Engineer: The site on this archaeal HEPN domain-containing protein mixes aromatic and aliphatic side chains with charged and amide groups. How does a binder cover the greasy parts without leaving the polar ones short of partners? We start from a 77-residue minibinder.

The target is: MDQIKWYLDQKKGIELVEPTDNLRAAYFIKAEEALDTLRTSKSRDWQLTTAYYTIYHGIYSLLMKLGVKCEIHSCTIEFTKRFLKDYFSAEDFELIDKAFSARINSQYYVNRKVSDQNYDLIIKKTPAFLVKCKNVVLEQKEIESIRKNISSLE

The starting binder is: GEERERETEAYFFRSLGAVFKTAQENPVAAVALMKRAMRELRDRYQATPEQGERFFKVFKAVLLDFISEEAFAERLR

Co-folded model of the target and the binder:
Amino acid sequence: MDQIKWYLDQKKGIELVEPTDNLRAAYFIKAEEALDTLRTSKSRDWQLTTAYYTIYHGIYSLLMKLGVKCEIHSCTIEFTKRFLKDYFSAEDFELIDKAFSARINSQYYVNRKVSDQNYDLIIKKTPAFLVKCKNVVLEQKEIESIRKNISSLE
Amino acid sequence: GEERERETEAYFFRSLGAVFKTAQENPVAAVALMKRAMRELRDRYQATPEQGERFFKVFKAVLLDFISEEAFAERLR
């Protein structure tokens, strides 16, 4: 199943909107606020939740620079793997996947404990991941190319 | 009793794990799997309407990470 094509067909899935630096900055601030919460929290579950939202909002800030709106978490992650893979390492995608699963397990009581190793990896790697998101430079040609590719899938 | 409630909860959590795993690959199939699990909870495990509502809310919360609320409602039909 081509998940990106499927999400383009959804009302709340992938939608092209006006690219904006204002929304990119706003979502990066949300990521920084989540990171501050992560650093002050004593609760492992809350730390895992806020680590995920640090990562998610960091990614979503890039989507706003591209002018891509998506309100489904899995959709945002799949978009990143397909259209932003050149900006992220395999280790970055491992972090994203583990943080997503850890948040779901901690929030929805899926009765799986996050291992100490995964917990440590998520907590340790999240700040550097956000710095990487801040430093991504999306040139206008790249933005236009990605947007054209999305339009051709519709 | 207490033993039946444990069995019902065990089935629910097993089903939730399967729904989550399925949703990662095919959200539509995951909704279908949830519908089957909800029927088993009602018919085989005799979940009360109150228990059923709680189970449904959790299934829905997990699935909404993978599918829009509109598409989820459409698949419930």

Analyst: We can compare each variant with the template, meaning the best design so far. All structures and outcomes here are computed, not measured.

Engineer: Would you expect changing Ile67 to Met, in the binder's loop after helix 3, to help it engage the target?

Analyst: Yes, it is predicted to help, and this variant becomes the template. The starting design has no reliable placement on the target, whereas this one docks with Met67 against the target's Trp6. Methionine is unbranched and flexible, and its sulfur interacts well with aromatic rings, so it may fit the indole better than isoleucine does.

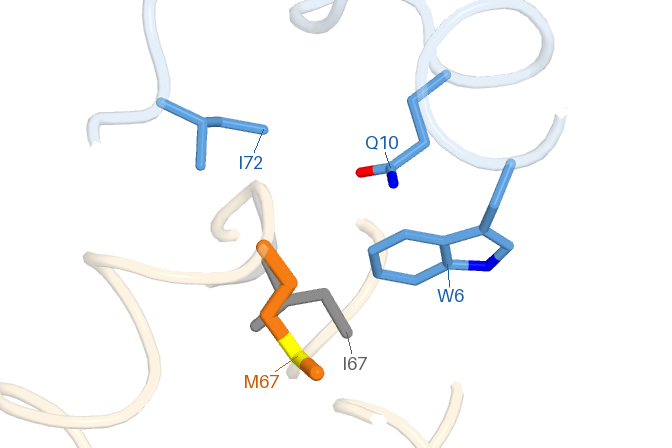
Ile67 to Met, with the old side chain gray, the new one orange, and target residues Trp6, Gln10 and Ile72 blue. Only one of the repeated predictions is pictured each time, with dashes for its possible hydrogen bonds; the discussion ignores those that don't recur across predictions.

Engineer: What does Leu64 to Phe in helix 3, together with Met67 to Ala, do to affinity?

Analyst: It sharply reduces predicted affinity, so the template stays. Leu64 only grazes the target's Ile72 and Met67 rests on its Trp6, while the variant has no dependable binding mode. Alanine may be too short to reach the indole, or phenylalanine too bulky for its place, but the effects can't be separated.

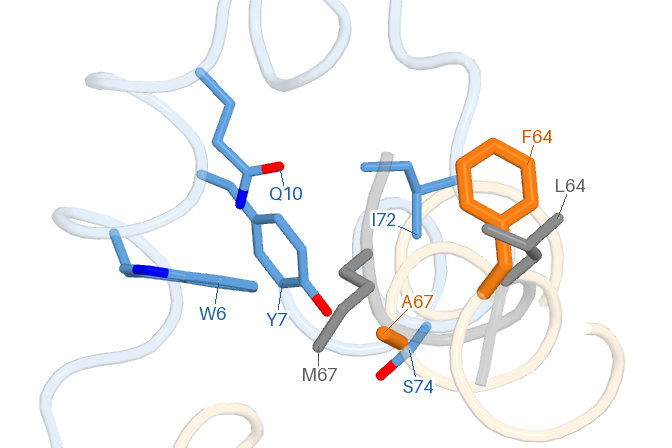
Leu64 to Phe and Met67 to Ala, laid onto the template's pose near target Trp6, Tyr7 and Ile72.

Engineer: Can the Phe66 to Trp variant, also in helix 3, out-bind the template?

Analyst: No, it is predicted to fall far short. Phe66 lies against the target's Ser74 and Phe100, and its backbone hydrogen bonds to the target's Tyr7. With tryptophan the docking becomes uncertain, which suggests that the larger ring system doesn't fit.

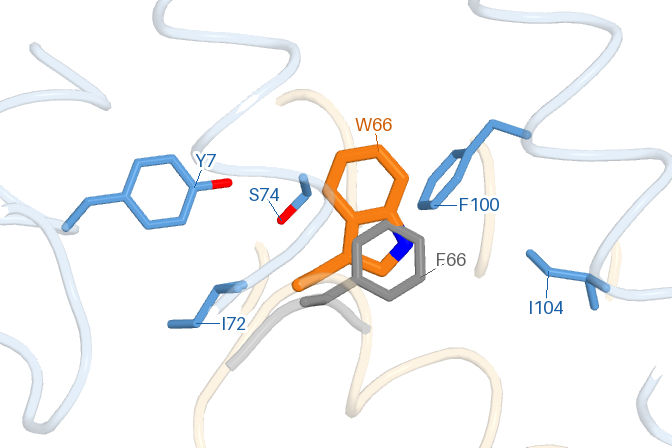
Phe66 to Trp, with target Tyr7, Ser74 and Phe100.

Engineer: Would the Ala61 to Gly variant, earlier in that helix, bind more weakly than the template or more strongly?

Analyst: Much more weakly, by the prediction. Ala61 sits against the target's Tyr108, and with its methyl gone the binder finds no clear position. Glycine offers less packing surface and tends to loosen helices, and either could matter in this template.

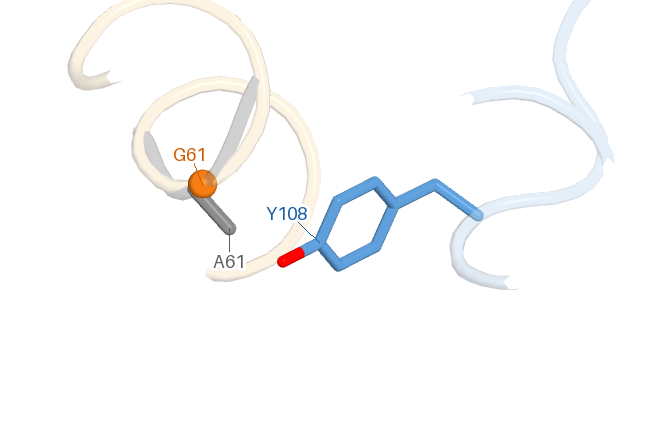
Ala61 to Gly, laid onto the template's pose beside target Tyr108.

Engineer: Would you expect Ser68 to Asn, in the loop, to help engagement?

Analyst: No, it is expected to hinder it badly. Ser68 hydrogen bonds to the target's Gln10 through both backbone and side chain, and leans on its Lys12. The variant can't be placed with confidence. Asparagine also forms hydrogen bonds, but probably can't reproduce the geometry of the small hydroxyl.

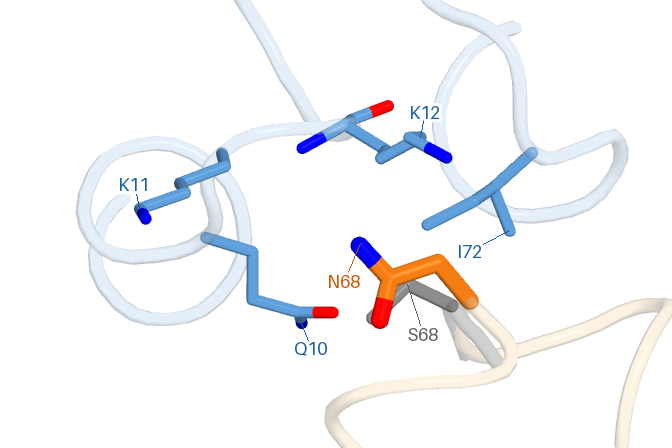
Ser68 to Asn, laid onto the template's pose near target Gln10, Lys11 and Lys12.

Engineer: What does Glu70 to Lys, in helix 4, do to affinity?

Analyst: It lowers predicted affinity greatly. Glu70 only brushes the target's Lys12, yet the variant has no well-defined complex. Charge acts at a distance, so a plausible cause is that attraction to the target's Lys11 and Lys12 turns into repulsion.

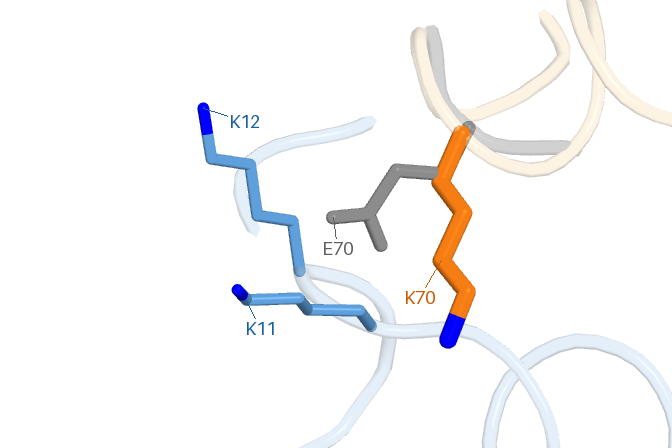
Glu70 to Lys, with target Lys11 and Lys12.

Engineer: Can a variant with Phe20 to Gln in helix 1 and Asp65 to Gly in helix 3 out-bind the template?

Analyst: No, its modelled binding is far poorer. Phe20 covers the target's Ser101, Ile104 and Val110. Asp65 lies against the target's His73 and Phe100, forms a salt bridge with Arg103, and bonds backbone to backbone with Ser74. The variant has no convincing placement. It gives up both a hydrophobic ring and a charge pair, and either loss could be responsible.

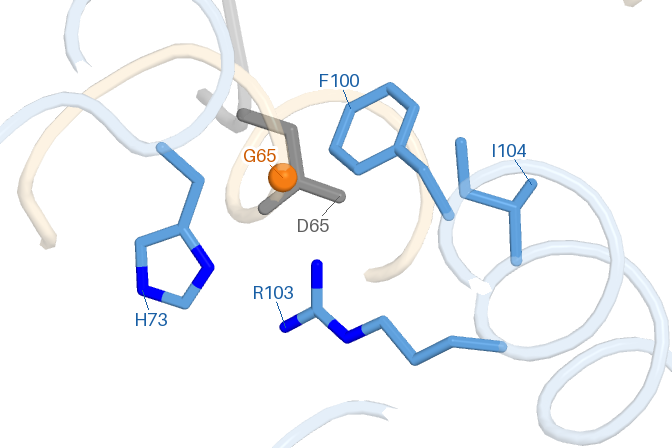
Asp65 to Gly, with target His73, Phe100 and Arg103.

Engineer: Back in the loop, would Met67 to Val bind more weakly or more strongly?

Analyst: More weakly, the prediction says. The methionine's contact with the target's Trp6 gives way to an uncertain pose. Valine branches close to the backbone, like the original isoleucine, which supports the idea that this position needs reach and flexibility.

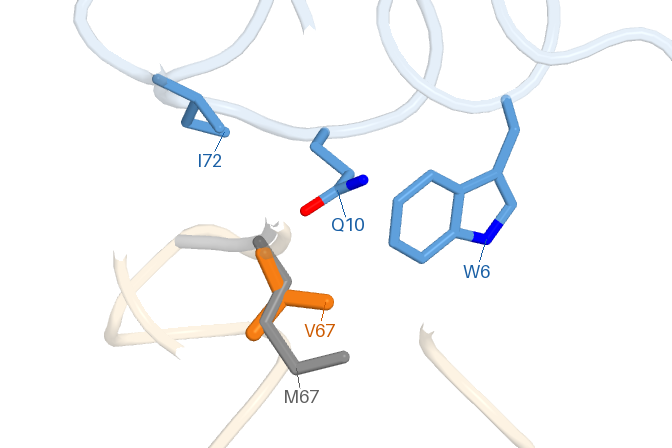
Met67 to Val, with target Trp6, Gln10 and Ile72.

Engineer: Would you expect Phe66 to Tyr to help?

Analyst: No, it severely hinders predicted engagement. Phenylalanine fits against the target's Ser74 and Phe100, but adding just a hydroxyl leaves the docking unresolved. Taken with the tryptophan result, that suggests a snug space with little tolerance for extra bulk or polarity.

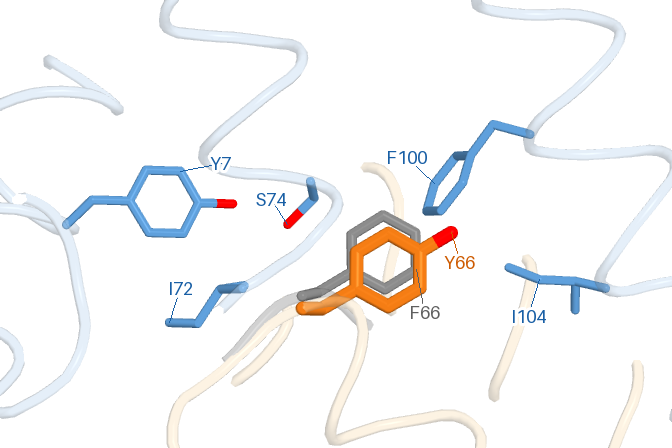
Phe66 to Tyr, with target Tyr7, Ser74 and Phe100.

Engineer: What does Gln24 to Lys, in helix 1, do to affinity?

Analyst: It raises predicted affinity, and the change is carried forward. Either residue hydrogen bonds through its backbone to the target's Gln3, so the local contact doesn't explain the gain. Elsewhere, binder Leu16 moves from target Val110 to Tyr109, and the backbone of binder Gly17 gains a hydrogen bond to that tyrosine. The helix may be seated a little differently.

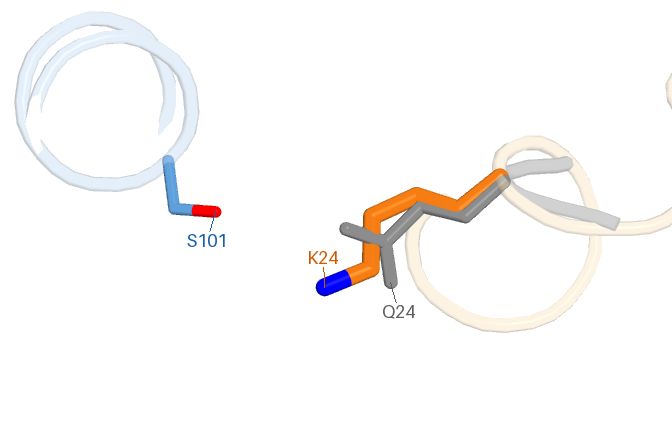
Gln24 to Lys, with target Ser101.

Engineer: Can the Phe13 to Glu variant, earlier in helix 1, out-bind this new template?

Analyst: Yes, it is predicted to, and it becomes the template. Phe13 simply rests on the target's Tyr109. Glu13 keeps that contact, also touches Asn111, and hydrogen bonds to the backbone of target Val110, Asn111 and Arg112. A carboxylate suits the exposed backbone NH groups of a loop, which likely gives it an advantage over a phenyl ring.

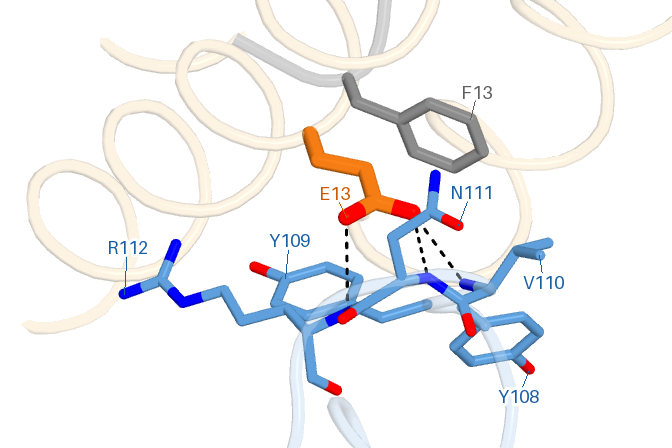
Phe13 to Glu, with target Tyr109, Val110, Asn111 and Arg112.

Engineer: Would Ala61 to Gly combined with Asp65 to Asn bind more weakly or more strongly?

Analyst: More strongly in the prediction, and both changes join the template. Where Ala61 lies against the target's Tyr108, Gly61 makes a backbone hydrogen bond to it. Asn65 replaces the salt bridge to target Arg103 with a hydrogen bond, keeps the contacts with Ser74 and Phe100, and trades His73 for Ile104. Binder Asn26 also meets the target's Met1.

Glycine alone does badly in the earlier template, so its effect seems to depend on context. That context now includes Glu13 and Lys24 as well as Asn65, and neither new change can take the credit alone.

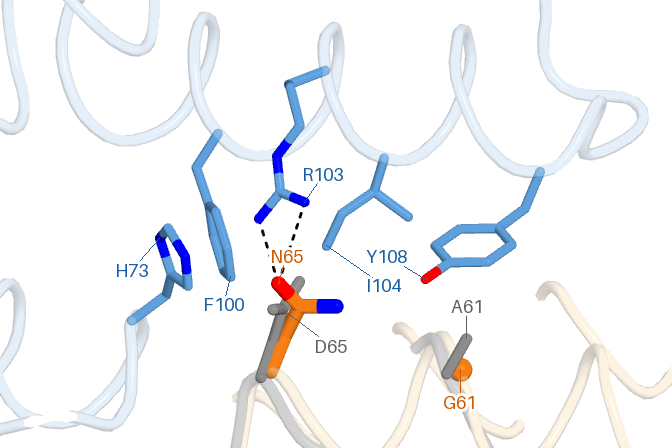
Ala61 to Gly and Asp65 to Asn, with target His73, Phe100, Arg103, Ile104 and Tyr108.

Engineer: Would you expect Glu13 to Leu with Phe20 to Tyr, both in helix 1, to help?

Analyst: No, the pair is expected to hinder engagement, and neither is kept. In the current template Glu13 hydrogen bonds to the target's Asn111, whereas leucine finds no lasting partner. Tyr20 covers target Ser101 and Ile104 just as Phe20 does, and binder Phe66 gains contact with that isoleucine. The lost hydrogen bond is a plausible cause, though the added hydroxyl could contribute.

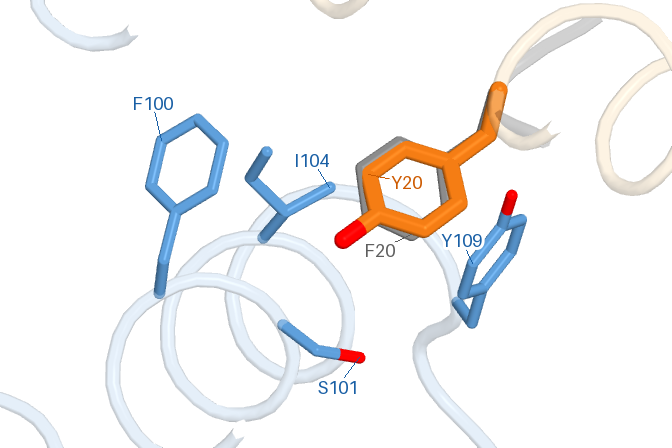
Phe20 to Tyr, with target Ser101 and Ile104.

Engineer: What does Pro27 to Glu, at the start of helix 2, do to affinity?

Analyst: It cuts predicted affinity steeply. Pro27 nestles against the target's Met1 and Trp6. Glutamate still touches Trp6 and adds a hydrogen bond to Tyr7, but loses Met1. Binder Asn26 also loses Met1, and binder Met67 comes off Trp6. The new bond apparently can't make up for the disturbed packing.

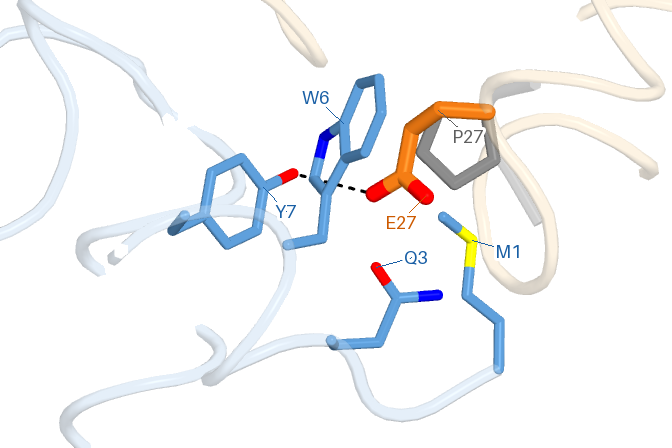
Pro27 to Glu, with target Met1, Trp6 and Tyr7.

Engineer: Can the Glu25 to Lys variant, at the end of helix 1, out-bind the template?

Analyst: No, the prediction is roughly a tie, so Glu25 stays. Both side chains only skim the target's Met1 and Gln3, and the sign of the charge seems to matter little there.

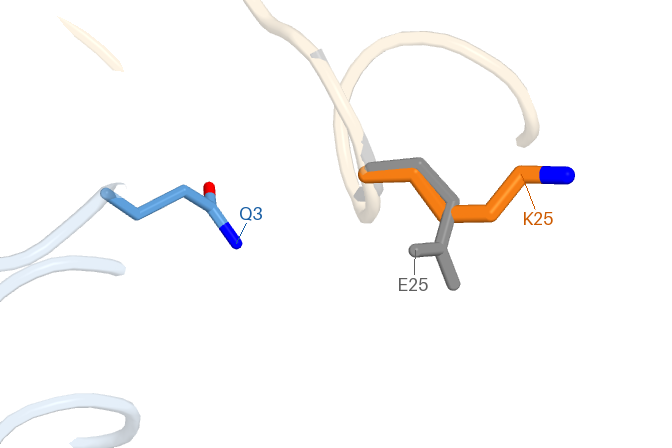
Glu25 to Lys, with target Gln3.

Engineer: Would Ser68 to Gln, in the loop after helix 3, bind more weakly or more strongly?

Analyst: Far more weakly, as modelled. Serine holds the target's Gln10 by backbone and side-chain hydrogen bonds, while the glutamine variant has no trustworthy placement. As with asparagine, the amide is probably too large for that arrangement.

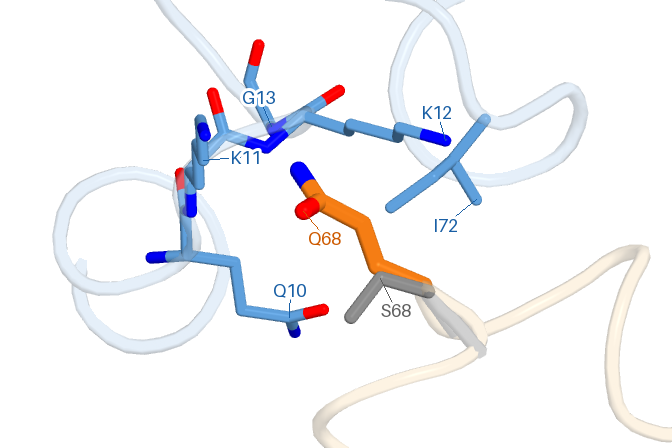
Ser68 to Gln, laid onto the template's pose near target Gln10, Lys11 and Lys12.

Engineer: Which design comes out best overall?

Analyst: The one combining Phe13 to Glu, Gln24 to Lys, Ala61 to Gly, Asp65 to Asn and Ile67 to Met. It is predicted to bind far better than the start, with a confidently modelled interface.

Its sequence is: GEERERETEAYFERSLGAVFKTAKENPVAAVALMKRAMRELRDRYQATPEQGERFFKVFKGVLLNFMSEEAFAERLR

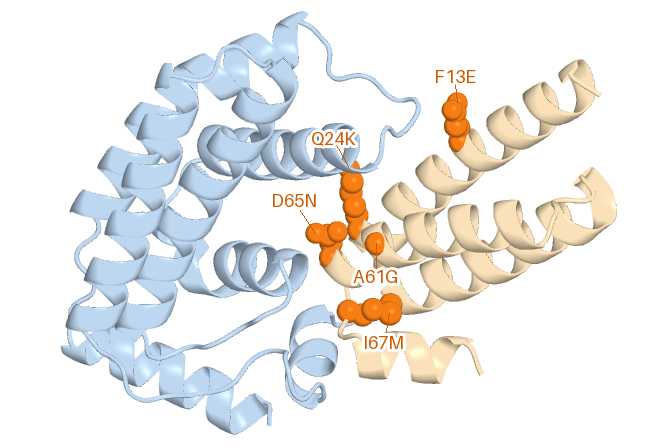
The whole final complex, with the target pale blue, the binder pale orange, and side chains that differ from the start as orange spheres.

Engineer: So what does this target want from a binder?

Analyst: The predictions favor closely fitted nonpolar side chains. Around the target's Trp6, that means a flexible Met67 alongside Pro27 and Val28. Binder Phe66 meets target Ser74 and Phe100, Phe20 covers target Ser101 and Ile104, Leu16 rests on target Val110, and Val58 and Val62 lie against target Tyr108.

For the polar groups, they favor a small hydroxyl at binder position 68 for target Gln10, a carboxylate at 13 for the target loop around Asn111, and an amide at 65 for target Arg103, accompanied by glycine at 61. Lysine is preferred at 24, for reasons that are unclear.

They disfavor larger rings at 66, amides at 68, isoleucine or valine at 67, glutamate at 27, and a positive charge at 70 near the target's lysines. Glycine at 61 is favored only alongside the other changes, so it shouldn't be copied on its own.